Q: A tyrosine sits on one strand of this site, offering a binder both its ring and its backbone. It belongs to a DUF2845 domain-containing protein from Gammaproteobacteria, and the binder is a nanobody.

Target: MKTLPCLFAATLLLASTANANTFRCESKLVSVGDRTVEVQRKCGEPASRNFIGYSETTSGRQEMQVEEWVYGPNNGMYHYLRFVGGRLSEIDSQRN

Starting nanobody: EVQLVESGGGLVQPGGSLTLSCAASGSISSFYMMAWYRQAPGKKRELVAGIFSDGLKIYMDSVKGRFTISRDNAKNSVYLQMNSLRAEDTAVYYCAARDRRALAPYYWGQGTLVTVSS

Backbone model:
Amino acid sequence: MKTLPCLFAATLLLASTANANTFRCESKLVSVGDRTVEVQRKCGEPASRNFIGYSETTSGRQEMQVEEWVYGPNNGMYHYLRFVGGRLSEIDSQRN
Amino acid sequence: EVQLVESGGGLVQPGGSLTLSCAASGSISSFYMMAWYRQAPGKKRELVAGIFSDGLKIYMDSVKGRFTISRDNAKNSVYLQMNSLRAEDTAVYYCAARDRRALAPYYWGQGTLVTVSS
């Protein structure tokens, strides 16, 4: 407890756990930026897929469709994958 | 639990503007998505605009470029700026919140009427 508060700061950084940039299905990793076809090839058919709407783009182009795919449950864990313009933009993993 | 209260509805002429507000009784930053829905007479309720917890905004095709959703987490409020209003925008507008563990909104406001008529 002497002088080195840096040790406690490093401990706080470990609180940022779930790296929402990857999701594992079996032995394969799905990463933010992957295309829909790549995710389907790695992980198979999702339990559901839903069109949600169109994202706001810098140019206002309509090709930025937003979809949500759900994988799971696997050991009570659900994986919600959001695609923008056909590319994976966010992974949100939730236990039931 | 969480209560949502809409305001800002009214009568407006075609081409006019309105701002809808939704005040939440709790923190909105914990919801997966905050959204505006609308229901016109004889129609099903439909998603108009949504804002996800990470800030991504979505719109139905017919309102793109005319409507803007925004939020203020410090005020626990969500807004819908409606510009270039048309008669077909006439509806009751509802604020809604979707939990991370749900596929559809669970919390709903009472609604605010928007009438676009000359």

How do they meet?

A: Every structure and every effect on binding here is computed, not measured. That tyrosine, target Y54, shares a backbone hydrogen bond with binder Y59, while binder L47, F52 and I58 rest against target I52. Binder D54, R98 and R100 form salt bridges with target R82, E68 and D92, respectively.

Q: Each step alters the running best, initially the starting nanobody. Is the R101E+Y106D variant a stronger or weaker binder?

A: Weaker, by prediction. In CDR3, R101 only grazes target Y80, R95 and N96, and Y106 has no lasting contact. The variant cannot be placed reliably on the target, and neither substitution can be blamed alone.

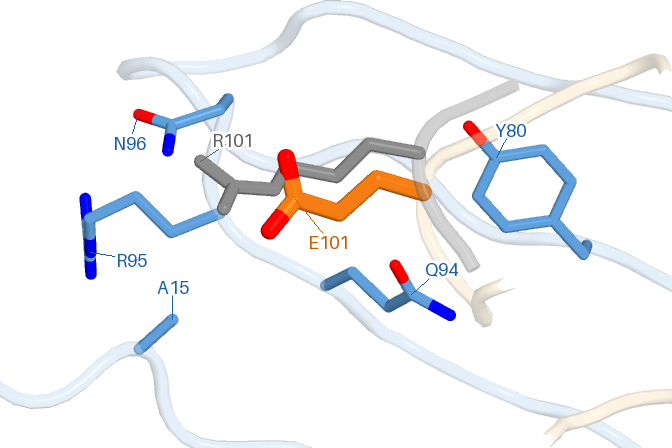
R101E near target Y80, R95 and N96, with the old side chain gray, the new one orange and target residues blue. These views use one predicted model apiece and draw its polar contacts as dashes; the discussion ignores those that don't recur across predictions.

Q: What's the verdict on I58V?

A: Favourable: predicted binding improves greatly, making this the running best. In CDR2, valine keeps isoleucine's contacts with target I52, Y54 and V66 and adds G53. Binder F52 also gains packing against target V66, and binder R100 against target D92. The shorter branched side chain may let the nanobody settle closer to the strand.

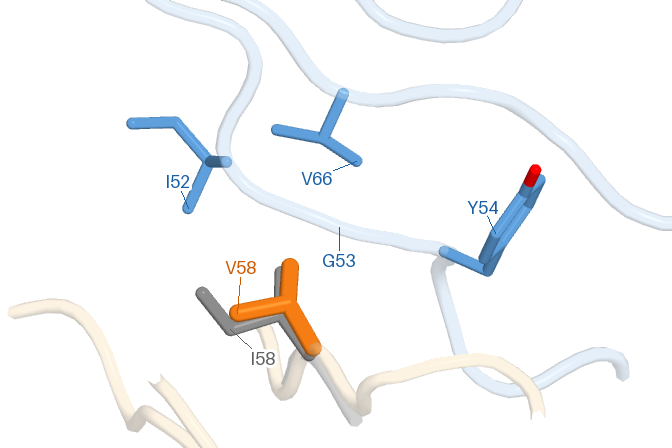
I58V with target I52, G53, Y54 and V66.

Q: Is R101Y favourable or unfavourable for binding?

A: Unfavourable in the model, so R101 stays. Where arginine brushes target Y80 and N96, tyrosine lies against target Y80 and Q94, with a backbone hydrogen bond to the former and a hydrogen bond to the latter. However, binder R100 loses its packing on target Q94, so the new contacts may come at a neighbour's expense.

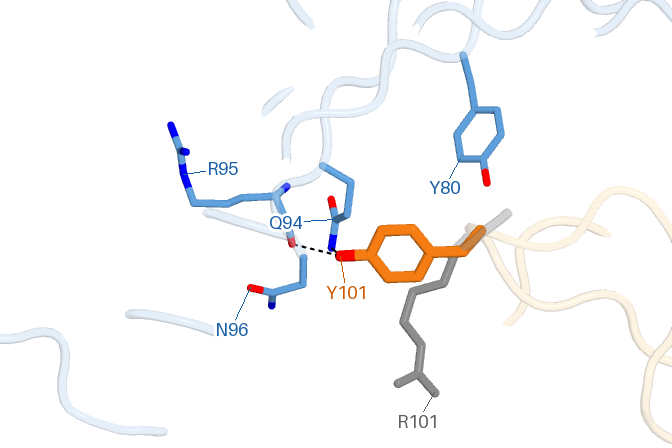
R101Y with target Y80, Q94 and N96.

Q: What is the net effect on binding of A102N?

A: No net effect is predicted, and it is not carried forward. This CDR3 alanine hardly reaches target Y80, and asparagine finds no steady partner, so there seems little to gain or lose.

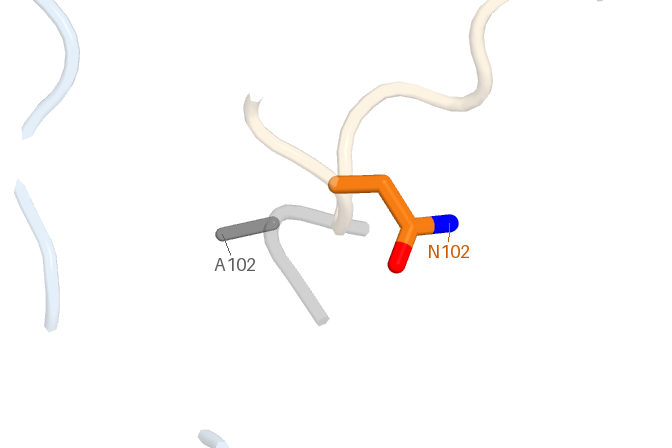
A102N, with the old binder laid onto the new pose.

Q: Does R101E alone make this a better binder?

A: No, it is predicted to make a far worse one. Glutamate merely skims target Y80 and Q94, but packing is lost between binder L56 and target V66, and between binder R100 and target D92. A negative charge may be unwelcome in a loop facing that aspartate.

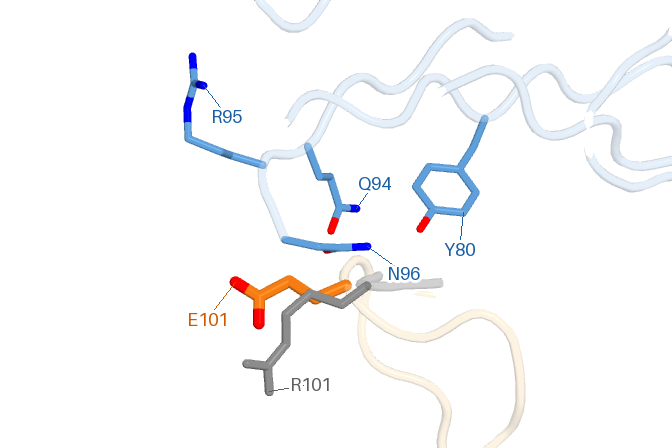
R101E with target Y80, Q94, R95 and N96.

Q: Would L56V+R100Y be a gain or a loss for binding?

A: A large predicted loss. L56 in CDR2 leans on target V66 and R82, while R100 in CDR3 pairs with target D92 and lies along Q94. Valine has less reach and tyrosine no positive charge. Either could matter, but the variant has no dependable pose to show which.

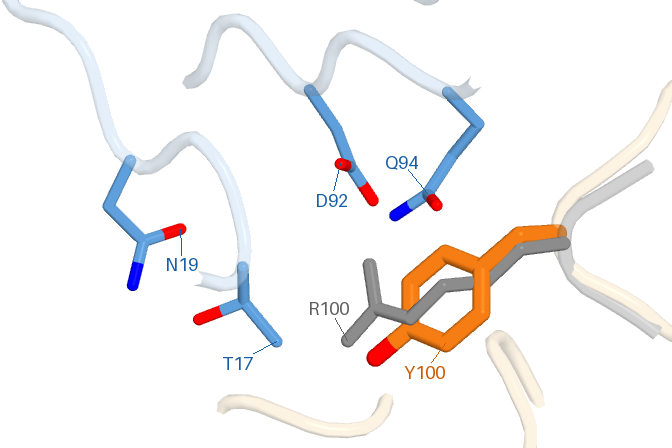
R100Y with target D92 and Q94.

Q: Is the Y59T variant stronger or weaker than the running best?

A: Weaker, as modelled. Threonine preserves this CDR2 position's backbone hydrogen bond with target Y54 but loses the packing against target E56. The large ring apparently contributes something beyond the backbone pairing.

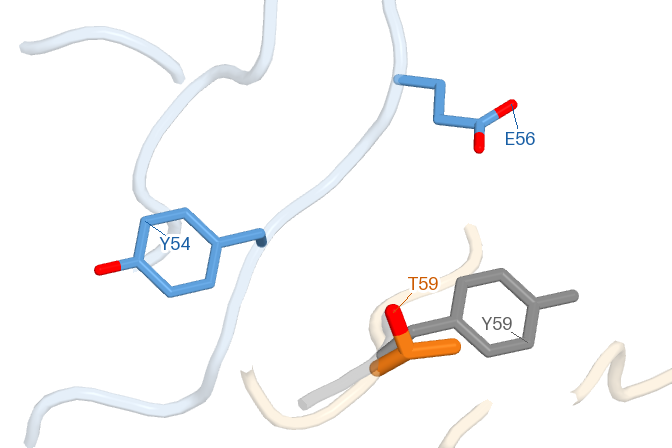
Y59T with target Y54 and E56.

Q: What's the verdict on R101K?

A: Neutral. Predicted binding is about unchanged, and arginine stays. Lysine trades faint contacts with target Y80 and N96 for packing on Q94. Since tyrosine and glutamate both fare worse, positive charge may be what suits this position.

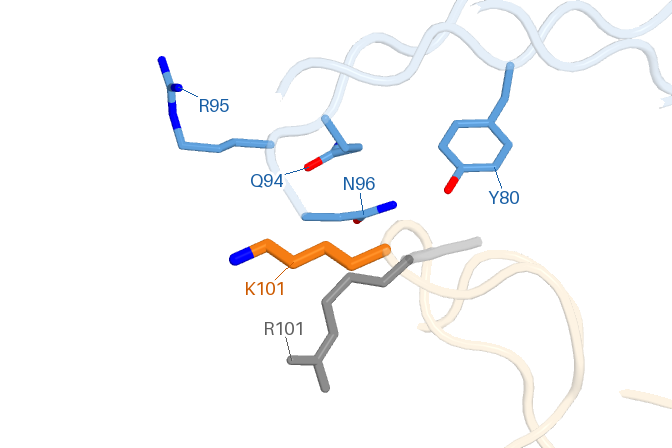
R101K with target Y80, Q94 and N96.

Q: Is K57Y+R100I favourable or unfavourable?

A: Strongly unfavourable, by prediction. K57 in CDR2 shares a backbone hydrogen bond with target E56, and binder R100 has its salt bridge to target D92. The variant finds no convincing placement. Removing positive charges near acidic residues is a plausible cause, though the substitutions cannot be separated.

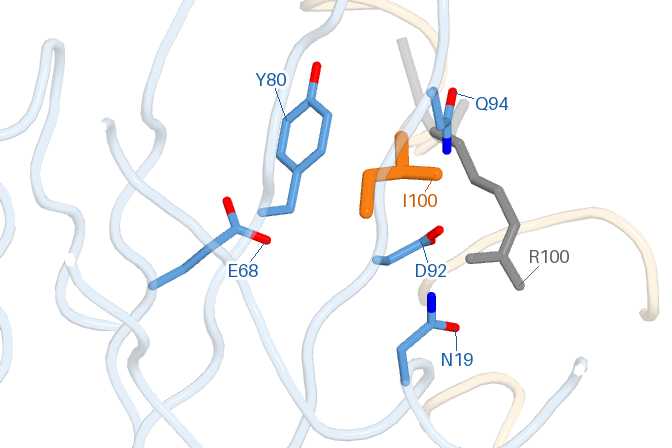
R100I with target E68, Y80, D92 and Q94.

Q: What is the net effect of altering the running best with Y32S?

A: No net effect in the model, so Y32 stays. This CDR1 tyrosine hydrogen-bonds to target E68, whereas serine just grazes target D92. Binder F52 and R100 lose packing on target V66 and D92, respectively. Possibly in compensation, binder A102 and L103 meet target N96, and L103 also reaches target Y78.

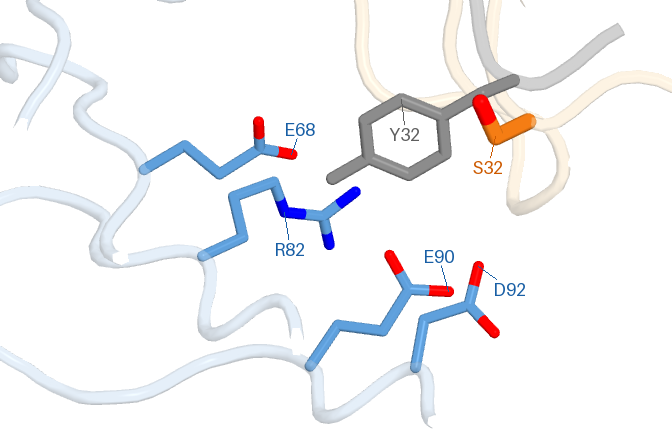
Y32S with target E68, E90 and D92.

Q: Does L56I make this a better binder?

A: No, a worse one is predicted. Leucine touches both target V66 and R82, while isoleucine keeps only R82. The two are equal in size, so branching nearer the backbone probably fits this spot less well.

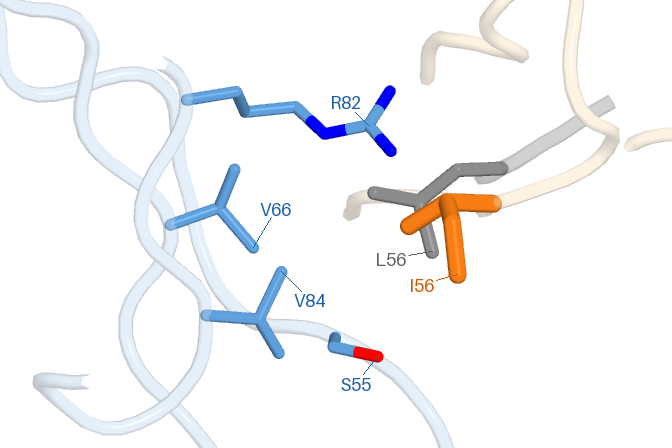
L56I with target V66, R82 and V84.

Q: Would D54W+R100I be a gain or a loss?

A: A large computed loss, with no trustworthy pose. D54 in CDR2 sits near the like charge of target E90, but it also pairs with target R82. Hydrophobic replacements can form neither that salt bridge nor the one from binder R100 to target D92, which may explain the combined result.

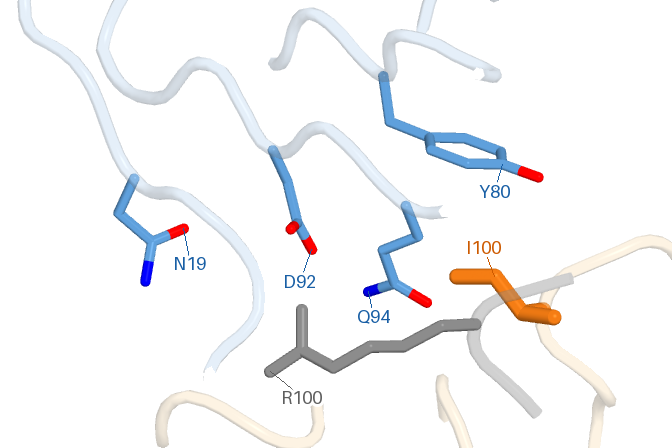
R100I with target Y80, D92 and Q94.

Q: Is the Y32K+A102N variant stronger or weaker than the running best?

A: Stronger, by prediction, and both substitutions are carried forward. Lysine exchanges the hydrogen bond to target E68 for salt bridges with target E90 and D92, although binder F52 and R100 lose packing on target V66 and D92. Binder N102 again has no steady contact. Because A102N alone looks neutral, the gain probably comes from placing lysine in this acidic patch.

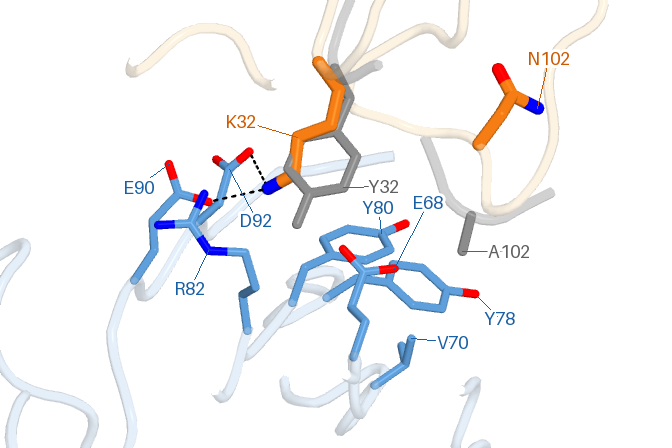
Y32K+A102N with target E68, Y80, E90 and D92.

Q: What's the verdict on K32N+D54Y?

A: Unfavourable, with much weaker predicted binding. Neutral side chains replace binder K32, the partner of target E90 and D92, and binder D54, the partner of target R82. Lost charge pairing is a likely reason, but the variant's placement is uncertain and each substitution's share is unknown.

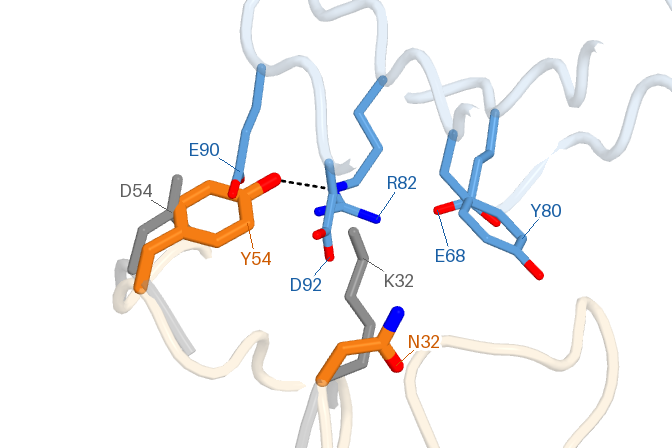
K32N+D54Y with target E68, R82, E90 and D92.

Q: Is R100H favourable or unfavourable?

A: Favourable in the model, and it joins the running best. Histidine replaces the salt bridge to target D92 with a hydrogen bond and packing, while staying against target Q94. With binder K32 already pairing with that aspartate, a compact polar ring may fit better than another long, positive side chain.

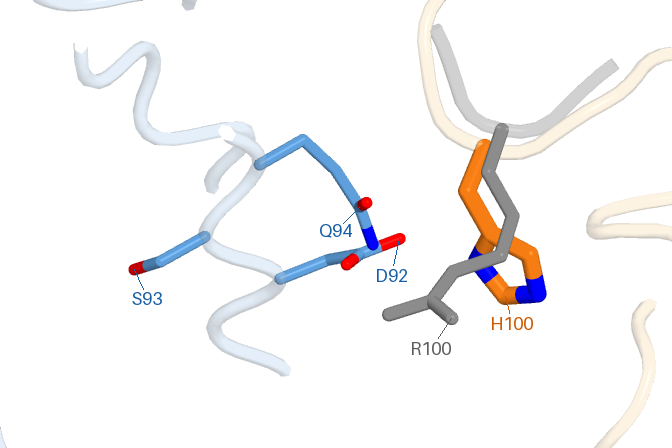
R100H with target D92, S93 and Q94.

Q: What is the net effect of K32Y?

A: A large net loss in predicted binding, so K32 stays. In the running best, lysine bridges target E68, E90 and D92, whereas tyrosine hydrogen-bonds and packs with E68 alone. Binder F52 and V58 regain contact with target V66 and G53, while binder R101 loses target Q94. This step isolates position 32 and supports the inference that its charge matters.

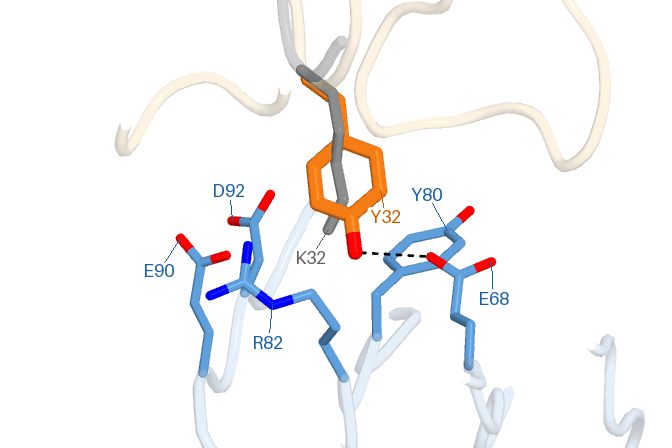
K32Y with target E68, E90 and D92.

Q: Which design ranks best overall?

A: The Y32K+I58V+R100H+A102N variant, which has a confidently modelled interface and is predicted to bind far better than the start.

Its sequence: EVQLVESGGGLVQPGGSLTLSCAASGSISSFKMMAWYRQAPGKKRELVAGIFSDGLKVYMDSVKGRFTISRDNAKNSVYLQMNSLRAEDTAVYYCAARDHRNLAPYYWGQGTLVTVSS

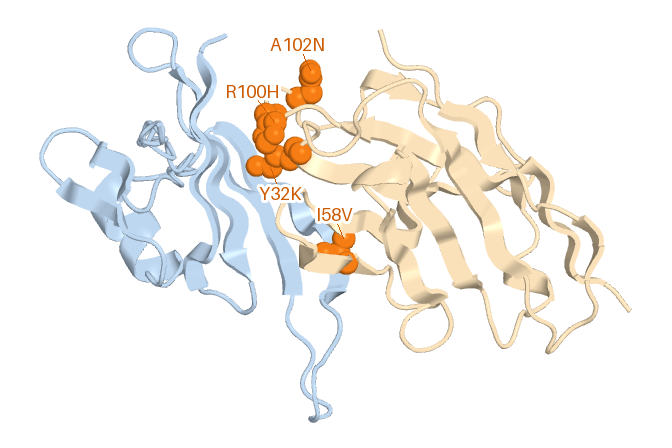
The whole complex, with the target pale blue, the binder pale orange and the side chains of Y32K+I58V+R100H+A102N as orange spheres.

Q: What does this target want from a binder?

A: Around target I52, Y54 and V66, the predictions favour closely fitted hydrophobic side chains in CDR2: valine over isoleucine at 58, leucine over isoleucine at 56, and tyrosine at 59, which reaches target E56 while its backbone pairs with the strand.

At the acidic patch of target E68, E90 and D92, they favour lysine at binder position 32 and, alongside it, histidine at 100. Binder D54 and R98 keep their salt bridges to target R82 and E68, though neither is varied alone. Binder position 101 suits arginine or lysine, and 102 accepts alanine or asparagine.

The predictions argue against glutamate or tyrosine at binder position 101, threonine at 59, and combinations that put aromatic or hydrophobic residues such as tyrosine, tryptophan or isoleucine in place of the salt bridges at 54 or 100.